# Designing an antibody Fv against a DUF7344 protein

The target, a DUF7344 domain-containing protein from Haloarculaceae: MDNTESVQDAATEIESRLSALLHALRALRRRRVVRLLDSSLSEDVVSTRWLARQVAGTENETAPVHATSKQYKNVYNALSQTHLPTLSNANIIVYDPQRQEVRSGPALRLAVLLLDITEPTIEVFYT

The starting Fv, VH and VL: VH: EVQLQQSGAELVKPGASVKLSCTASGFTDTDYSMHWVKQRPEKGLEWIGRISMDTLEAKYDPKFQDKATITADTSSNTAYLQLSSLTSEDTAVYYCAGIHPAQGNYWGQGTTLTVSS VL: DIQMTQSPASLSASVGETVTITCRASGNIYFQLAWYQQKQGKSPQLLVYNADKLADGVPSRFSGSGSGTQYSLKINSLQPEDFGSYYCQHTLEPPRTFGGGTKLEIK

Predicted starting complex, target first:
Amino acid sequence: MDNTESVQDAATEIESRLSALLHALRALRRRRVVRLLDSSLSEDVVSTRWLARQVAGTENETAPVHATSKQYKNVYNALSQTHLPTLSNANIIVYDPQRQEVRSGPALRLAVLLLDITEPTIEVFYT
Amino acid sequence: EVQLQQSGAELVKPGASVKLSCTASGFTDTDYSMHWVKQRPEKGLEWIGRISMDTLEAKYDPKFQDKATITADTSSNTAYLQLSSLTSEDTAVYYCAGIHPAQGNYWGQGTTLTVSS
Amino acid sequence: DIQMTQSPASLSASVGETVTITCRASGNIYFQLAWYQQKQGKSPQLLVYNADKLADGVPSRFSGSGSGTQYSLKINSLQPEDFGSYYCQHTLEPPRTFGGGTKLEIK
């Protein structure tokens, strides 16, 4: 009897975490941030500025230092106003909007694992 | 290539203060942090704290909060560790480490501090 | 604050053997764990970050694993250059405490 309630609570928690995870990963810019933090050699905070330079470089097929001021500002504003808060709400990152600092959150590895499973599976399905 | 150069060995008396330095070369920007680590003879590693070379914010292990002050000069890529009210427990090798998200994790050669009367 | 318990404190092994060193965290660190190697008289060097990712230039005979509060470093087919001290460090948030260390000696 009591075991049924505990099993239901666990299943509801899994469903909630999956929904939040999938929502957070819908945008390409958010998936790029996840990949950048996963590959980051800094085991401390990185700046929103650094993330924006990396993303702007990738989007414009150039080195991060060569992204134009306008390209950088567009990405920075989107990260700070929308994408970093969205990732933080899913516990994928820890975001400090006042200091503009970001570090890995509890769910980062889970997000990475989902991408690592789904991206090759999508590739195989369509080739 | 990234290199971290630490200041030379120090011999100081109990009760004094000392300021150790660590200068990085080869990082492409200031998006890195400088960490300080203590190692007493035949002992393990102890994390003291770190400073962001971007924001200059320092964070410490509470056990070192009243002992250590970490500062930096970003124009010279130099971080400093000041140790106050020195005792024999402060005799150790002090390492700096520079950690950059893209360029990696680099360590200085260590600075030996000896506190002796 | 998260405390790291590393075991064993010392370990003797022969060249060619496989060894495992473990770290236990006092709370969940969500894969945010590094492994360092320190050879006698030298500075520490990063081996593994984020629990299971090898730092550049580290031989593939090293591997990290674990989750939650339990993490391990495995060294397959020990080489003479692998003897020295090993430290884990959690990287979840400051203070970024180290484990007590493991001295790996030749048998």

The site centers on a target loop running from Ser40 to Ser47, flanked by helical residues Asp38, Arg49, Trp50 and Arg53. Beside it lies a stretch from Arg99 to Arg109. Numbering is sequential along each chain, and binder residues always carry a VH or VL label.

All structures here are computed, as is every judgment that an edit strengthens, weakens or preserves binding. Each round edits the parent sequence, meaning the best design so far.

## VL and the rim of the site

Round 1 makes VL Q32N, and the variant is predicted to perform worse against the target than the parent sequence. VL Gln32 only grazes target Ser104 and Gly105, whereas the shorter Asn hydrogen-bonds to Ser104. The contacts do not explain the loss, but they show that a new hydrogen bond need not improve a design.

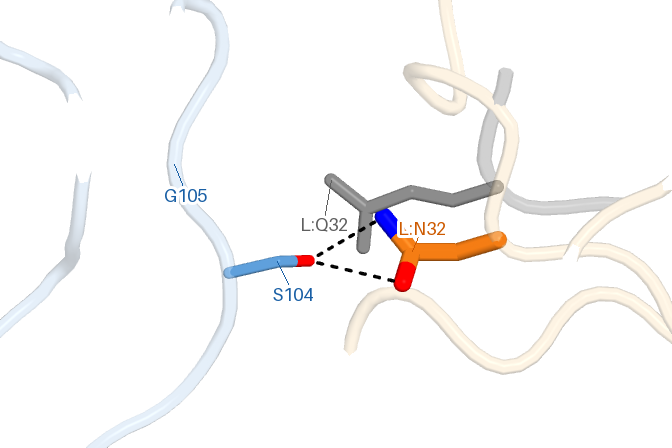
VL Q32N beside target Ser104 and Gly105, with the old side chain gray, the new one orange and the target's residues blue. These views use one predicted model apiece and draw its polar contacts as dashes; the description keeps to bonds found in a majority of the models.

Round 2 combines VH R50W + VL F31L + VL Q32E. By the model's reckoning, this is a far weaker binder than the parent sequence. In the parent, VH Arg50 forms a salt bridge with target Asp44, VL Phe31 rests against Arg109, and VL Gln32 lies near Ser104. The variant cannot be placed reliably, so its contacts are unknown. Trp cannot supply that salt bridge, a plausible cost, though no edit can be singled out.

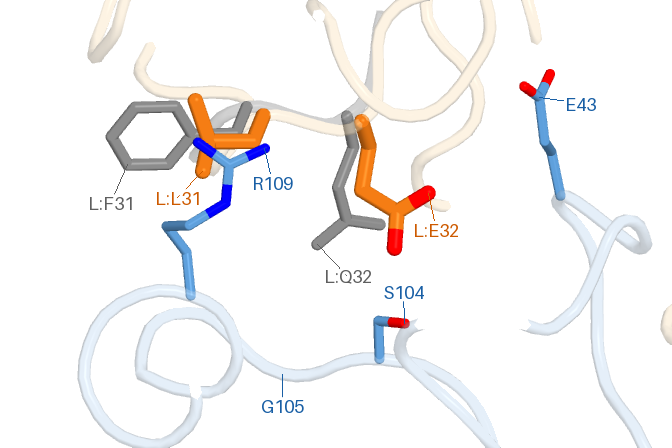
VL Q32E and VL F31L, laid onto the earlier design's pose, with target Glu43, Ser104, Gly105 and Arg109.

Round 3 makes VL Y49G, which is predicted to benefit binding relative to the parent sequence. The framework Tyr lies against target Leu41 and Glu43, while Gly just brushes Leu41 and Ser42. The neighboring contacts shift: VL Leu46 meets Leu41, VL Asn50 hydrogen-bonds to the Ser40 backbone, and VH Pro101 loses its backbone bond to Leu41. Perhaps the rigid ring keeps the loop from settling comfortably. The edit is carried forward.

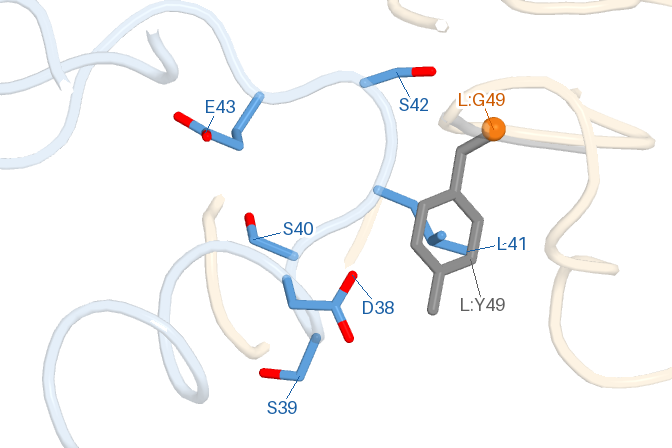
VL Y49G beside target residues Asp38 through Glu43.

Round 4 makes VL F31H, and the variant is expected to bind far less strongly than the parent sequence. Both rings lie against target Arg109, but His is more polar and may suit the arginine's flat face and aliphatic stem less well. Farther away, VL Leu46 loses Leu41 and the hydrogen bonds to the loop rearrange, so the cause may not be purely local.

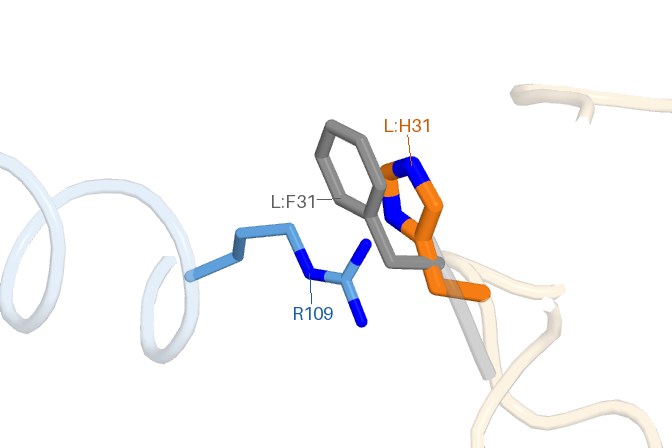
VL F31H against target Arg109.

## Where VH and VL meet the target

Round 5 combines VH A102S + VL G49K + VL L92F, and the variant is predicted to outperform the parent sequence. VH Ser102 hydrogen-bonds to target Trp50, which Ala scarcely reaches. VL Lys49 improves on the glancing contact of Gly, lying along Leu41 and hydrogen-bonding to the Ser40 backbone. A flexible, positive chain may suit this acidic neighborhood. VL Phe92 keeps the backbone bond that Leu makes to Arg103 and adds packing against Pro106. VH Pro101 also regains its bond to Leu41. The credit cannot be divided, and all three edits are kept.

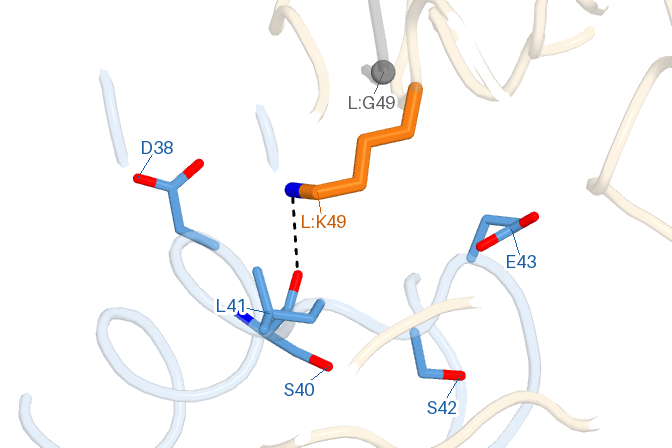
VL G49K with target Asp38, Ser40, Leu41, Ser42 and Glu43.

Round 6 combines VH P101K + VH S102L + VL T91D. The model rates this a far weaker binder than the parent sequence and finds no dependable arrangement for the complex. In the parent, VH Pro101 nestles against target Ser42, Val46 and Trp50, VH Ser102 bonds to Trp50, and VL Thr91 touches Glu43. Lys replaces a compact ring with a long charged chain, Leu lacks the hydroxyl, and Asp would put negative charge beside Glu43. Any of these could contribute.

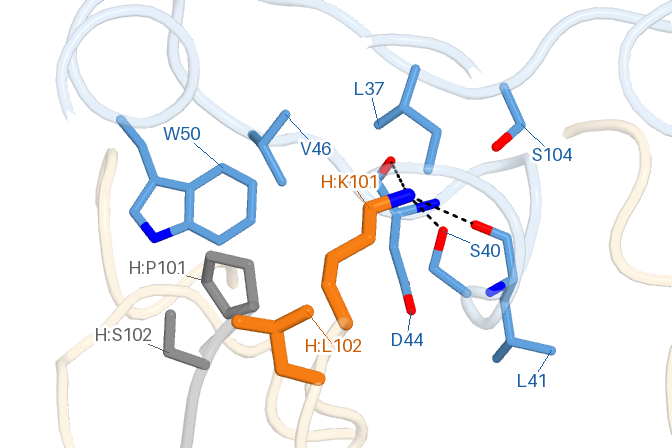
VH P101K and VH S102L among target residues including Leu41, Val46 and Trp50.

## The Arg109 helix and the Val45 region

Round 7 makes VL D52Q, which is expected to be detrimental to binding compared with the parent sequence. A salt bridge with target Arg109 becomes a neutral hydrogen bond, and VL Tyr36 loses its bond to Glu43. The arginine apparently prefers a negatively charged partner.

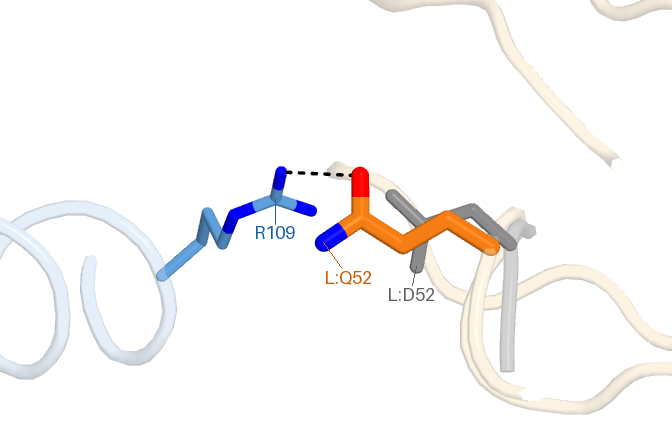
VL D52Q beside target Arg109.

Round 8 makes VH S33Y, and the variant is predicted to bind more strongly than the parent sequence. Ser hydrogen-bonds to target Asp44. Tyr instead lies across Val45, Val46 and Glu101 and hydrogen-bonds to Glu101, while VH Arg50 gains contact with Val45. A ring that covers nonpolar surface and ends in a hydroxyl suits this mixed patch, probably outweighing the hydrogen bonds lost to Asp44 and Ser47. This variant becomes the parent sequence.

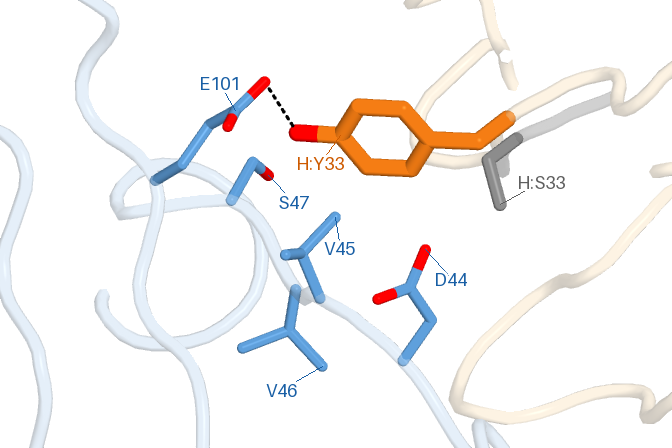
VH S33Y with target Asp44, Val45, Val46, Ser47 and Glu101.

Round 9 makes VL F31I, and the variant is predicted to perform on par with the parent sequence. Ile packs against target Arg109 as Phe does. Together with the His result, this suggests that nonpolar character matters more here than aromaticity. The parent keeps Phe.

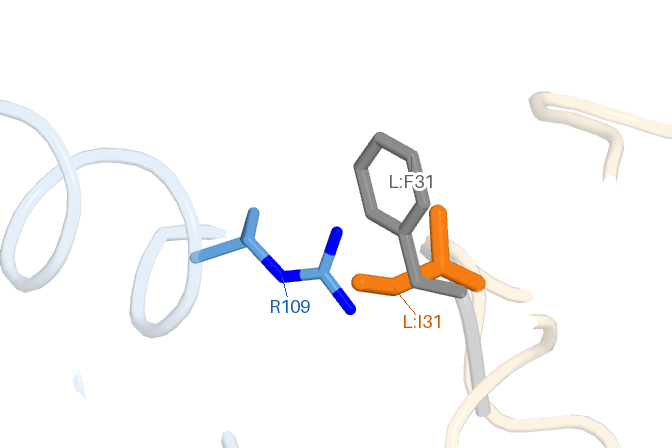
VL F31I against target Arg109.

## The central loop and its flanks

Round 10 combines VH P101V + VH Q103E + VL F92E. By the model's reckoning, the variant is a much weaker binder than the parent sequence, and its position on the target is uncertain. In the parent, VH Pro101 contacts target Leu41, Val46 and Trp50, VH Gln103 skims Leu41, and VL Phe92 covers Pro106. Losing proline may loosen CDR-H3, and the new glutamates add charge near an already acidic loop. As in round 6, the effect of replacing proline is not isolated.

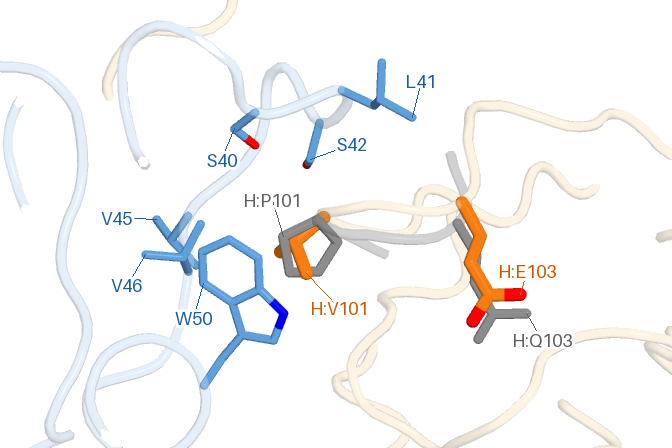
VH P101V and VH Q103E among target residues including Leu41, Val46 and Trp50.

Round 11 makes VH Y33N, which is predicted to weaken binding relative to the parent sequence. Asn hydrogen-bonds to target Asp44 and the Val45 backbone, but gives up the ring's packing over the valines and its bond to Glu101. Ser and Asn both reach Asp44 and both trail Tyr, which suggests that covering this patch is worth more.

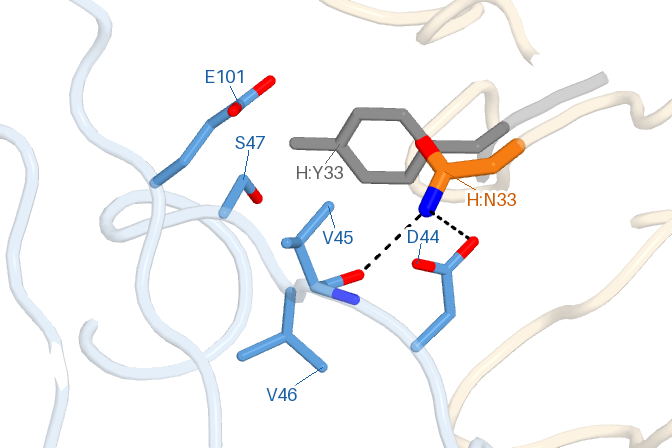
VH Y33N with target Asp44, Val45, Val46, Ser47 and Glu101.

## The periphery around Arg99 and Arg103

Round 12 makes VH A58G, and the variant is expected to bind about as strongly as the parent sequence. Ala has only marginal contact with target Arg99, while Gly hydrogen-bonds to it through the backbone. A bond at this edge may be worth little, and Ala stays.

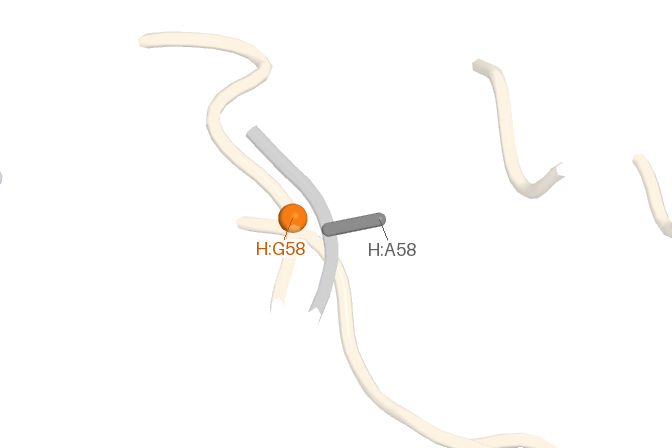
VH A58G, with no target residue close enough to be drawn.

Round 13 makes VL F92W, and its predicted performance against the target matches the parent sequence. Trp extends the packing from target Pro106 to Val94, Arg103 and Gly105. However, the backbone bond to Arg103 disappears, as do the contacts VL Gln32 now makes with Ser104 and Gly105. Gains and losses may cancel, and Phe stays.

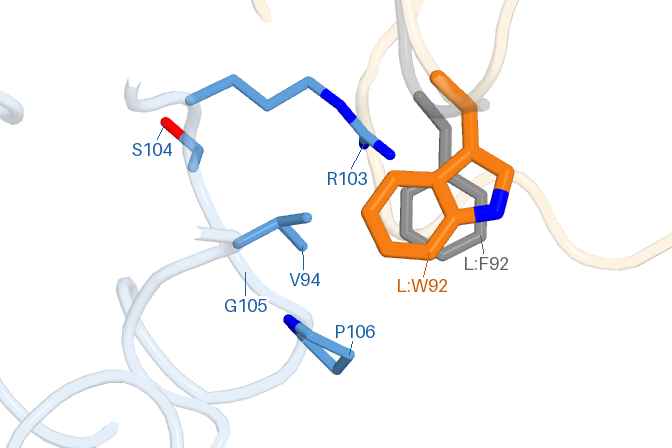
VL F92W with target Val94, Arg103, Ser104, Gly105 and Pro106.

Round 14 combines VH E57D + VH N105A + VL E93N. The model considers this as good a binder as the parent sequence. The shorter VH Asp57 loses most of its contact with target Arg99, and VH Ala105 gives up a hydrogen bond to Glu43. VL Asn93 bonds to Arg103, which Glu now barely reaches. The effects may be small or may offset one another, and the edits are not kept.

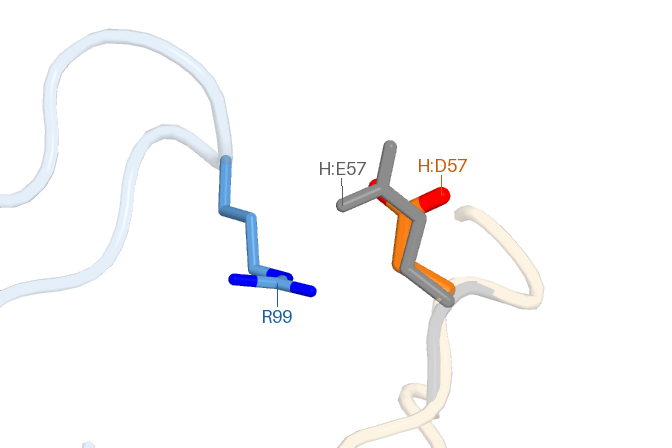
VH E57D beside target Arg99.

## What the target wants

The best design is the round 8 variant, which differs from the start by VH S33Y + VH A102S + VL Y49K + VL L92F. It has a confidently modelled interface and is predicted to bind far better than the starting Fv.

Its sequence: VH: EVQLQQSGAELVKPGASVKLSCTASGFTDTDYYMHWVKQRPEKGLEWIGRISMDTLEAKYDPKFQDKATITADTSSNTAYLQLSSLTSEDTAVYYCAGIHPSQGNYWGQGTTLTVSS VL: DIQMTQSPASLSASVGETVTITCRASGNIYFQLAWYQQKQGKSPQLLVKNADKLADGVPSRFSGSGSGTQYSLKINSLQPEDFGSYYCQHTFEPPRTFGGGTKLEIK

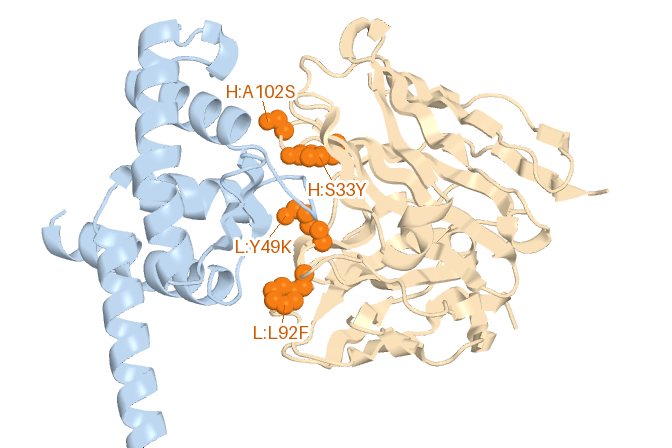
The final complex, with the target pale blue, the binder pale orange and side chains that differ from the start as orange spheres.

The predictions favor Tyr at VH 33, covering target Val45 and Val46 and bonding to Glu101. At Arg109, they favor a nonpolar Phe or Ile at VL 31 and the negative charge of VL Asp52. VL 92 accepts either Phe or Trp over Pro106, and VL 32 does better with Gln than Asn.

Around the central loop, the favored design places VL Lys49 along Leu41, VH Pro101 and VH Ser102 against Trp50, and positive VH Arg50 and VL Arg96 by the Glu43–Asp44 pair. VH Asp31, VH Asp54 and VL Lys53 supply opposite charges to the helical flanks. None of these is tested alone, so their individual importance is less certain.

The predictions argue against Tyr at VL 49, His at VL 31, small polar residues at VH 33 and neutral Gln at VL 52. They also discourage combinations that replace VH Pro101 or VH Arg50 while adding acidic residues near the loop. Extra hydrogen bonds at the periphery show no clear predicted benefit.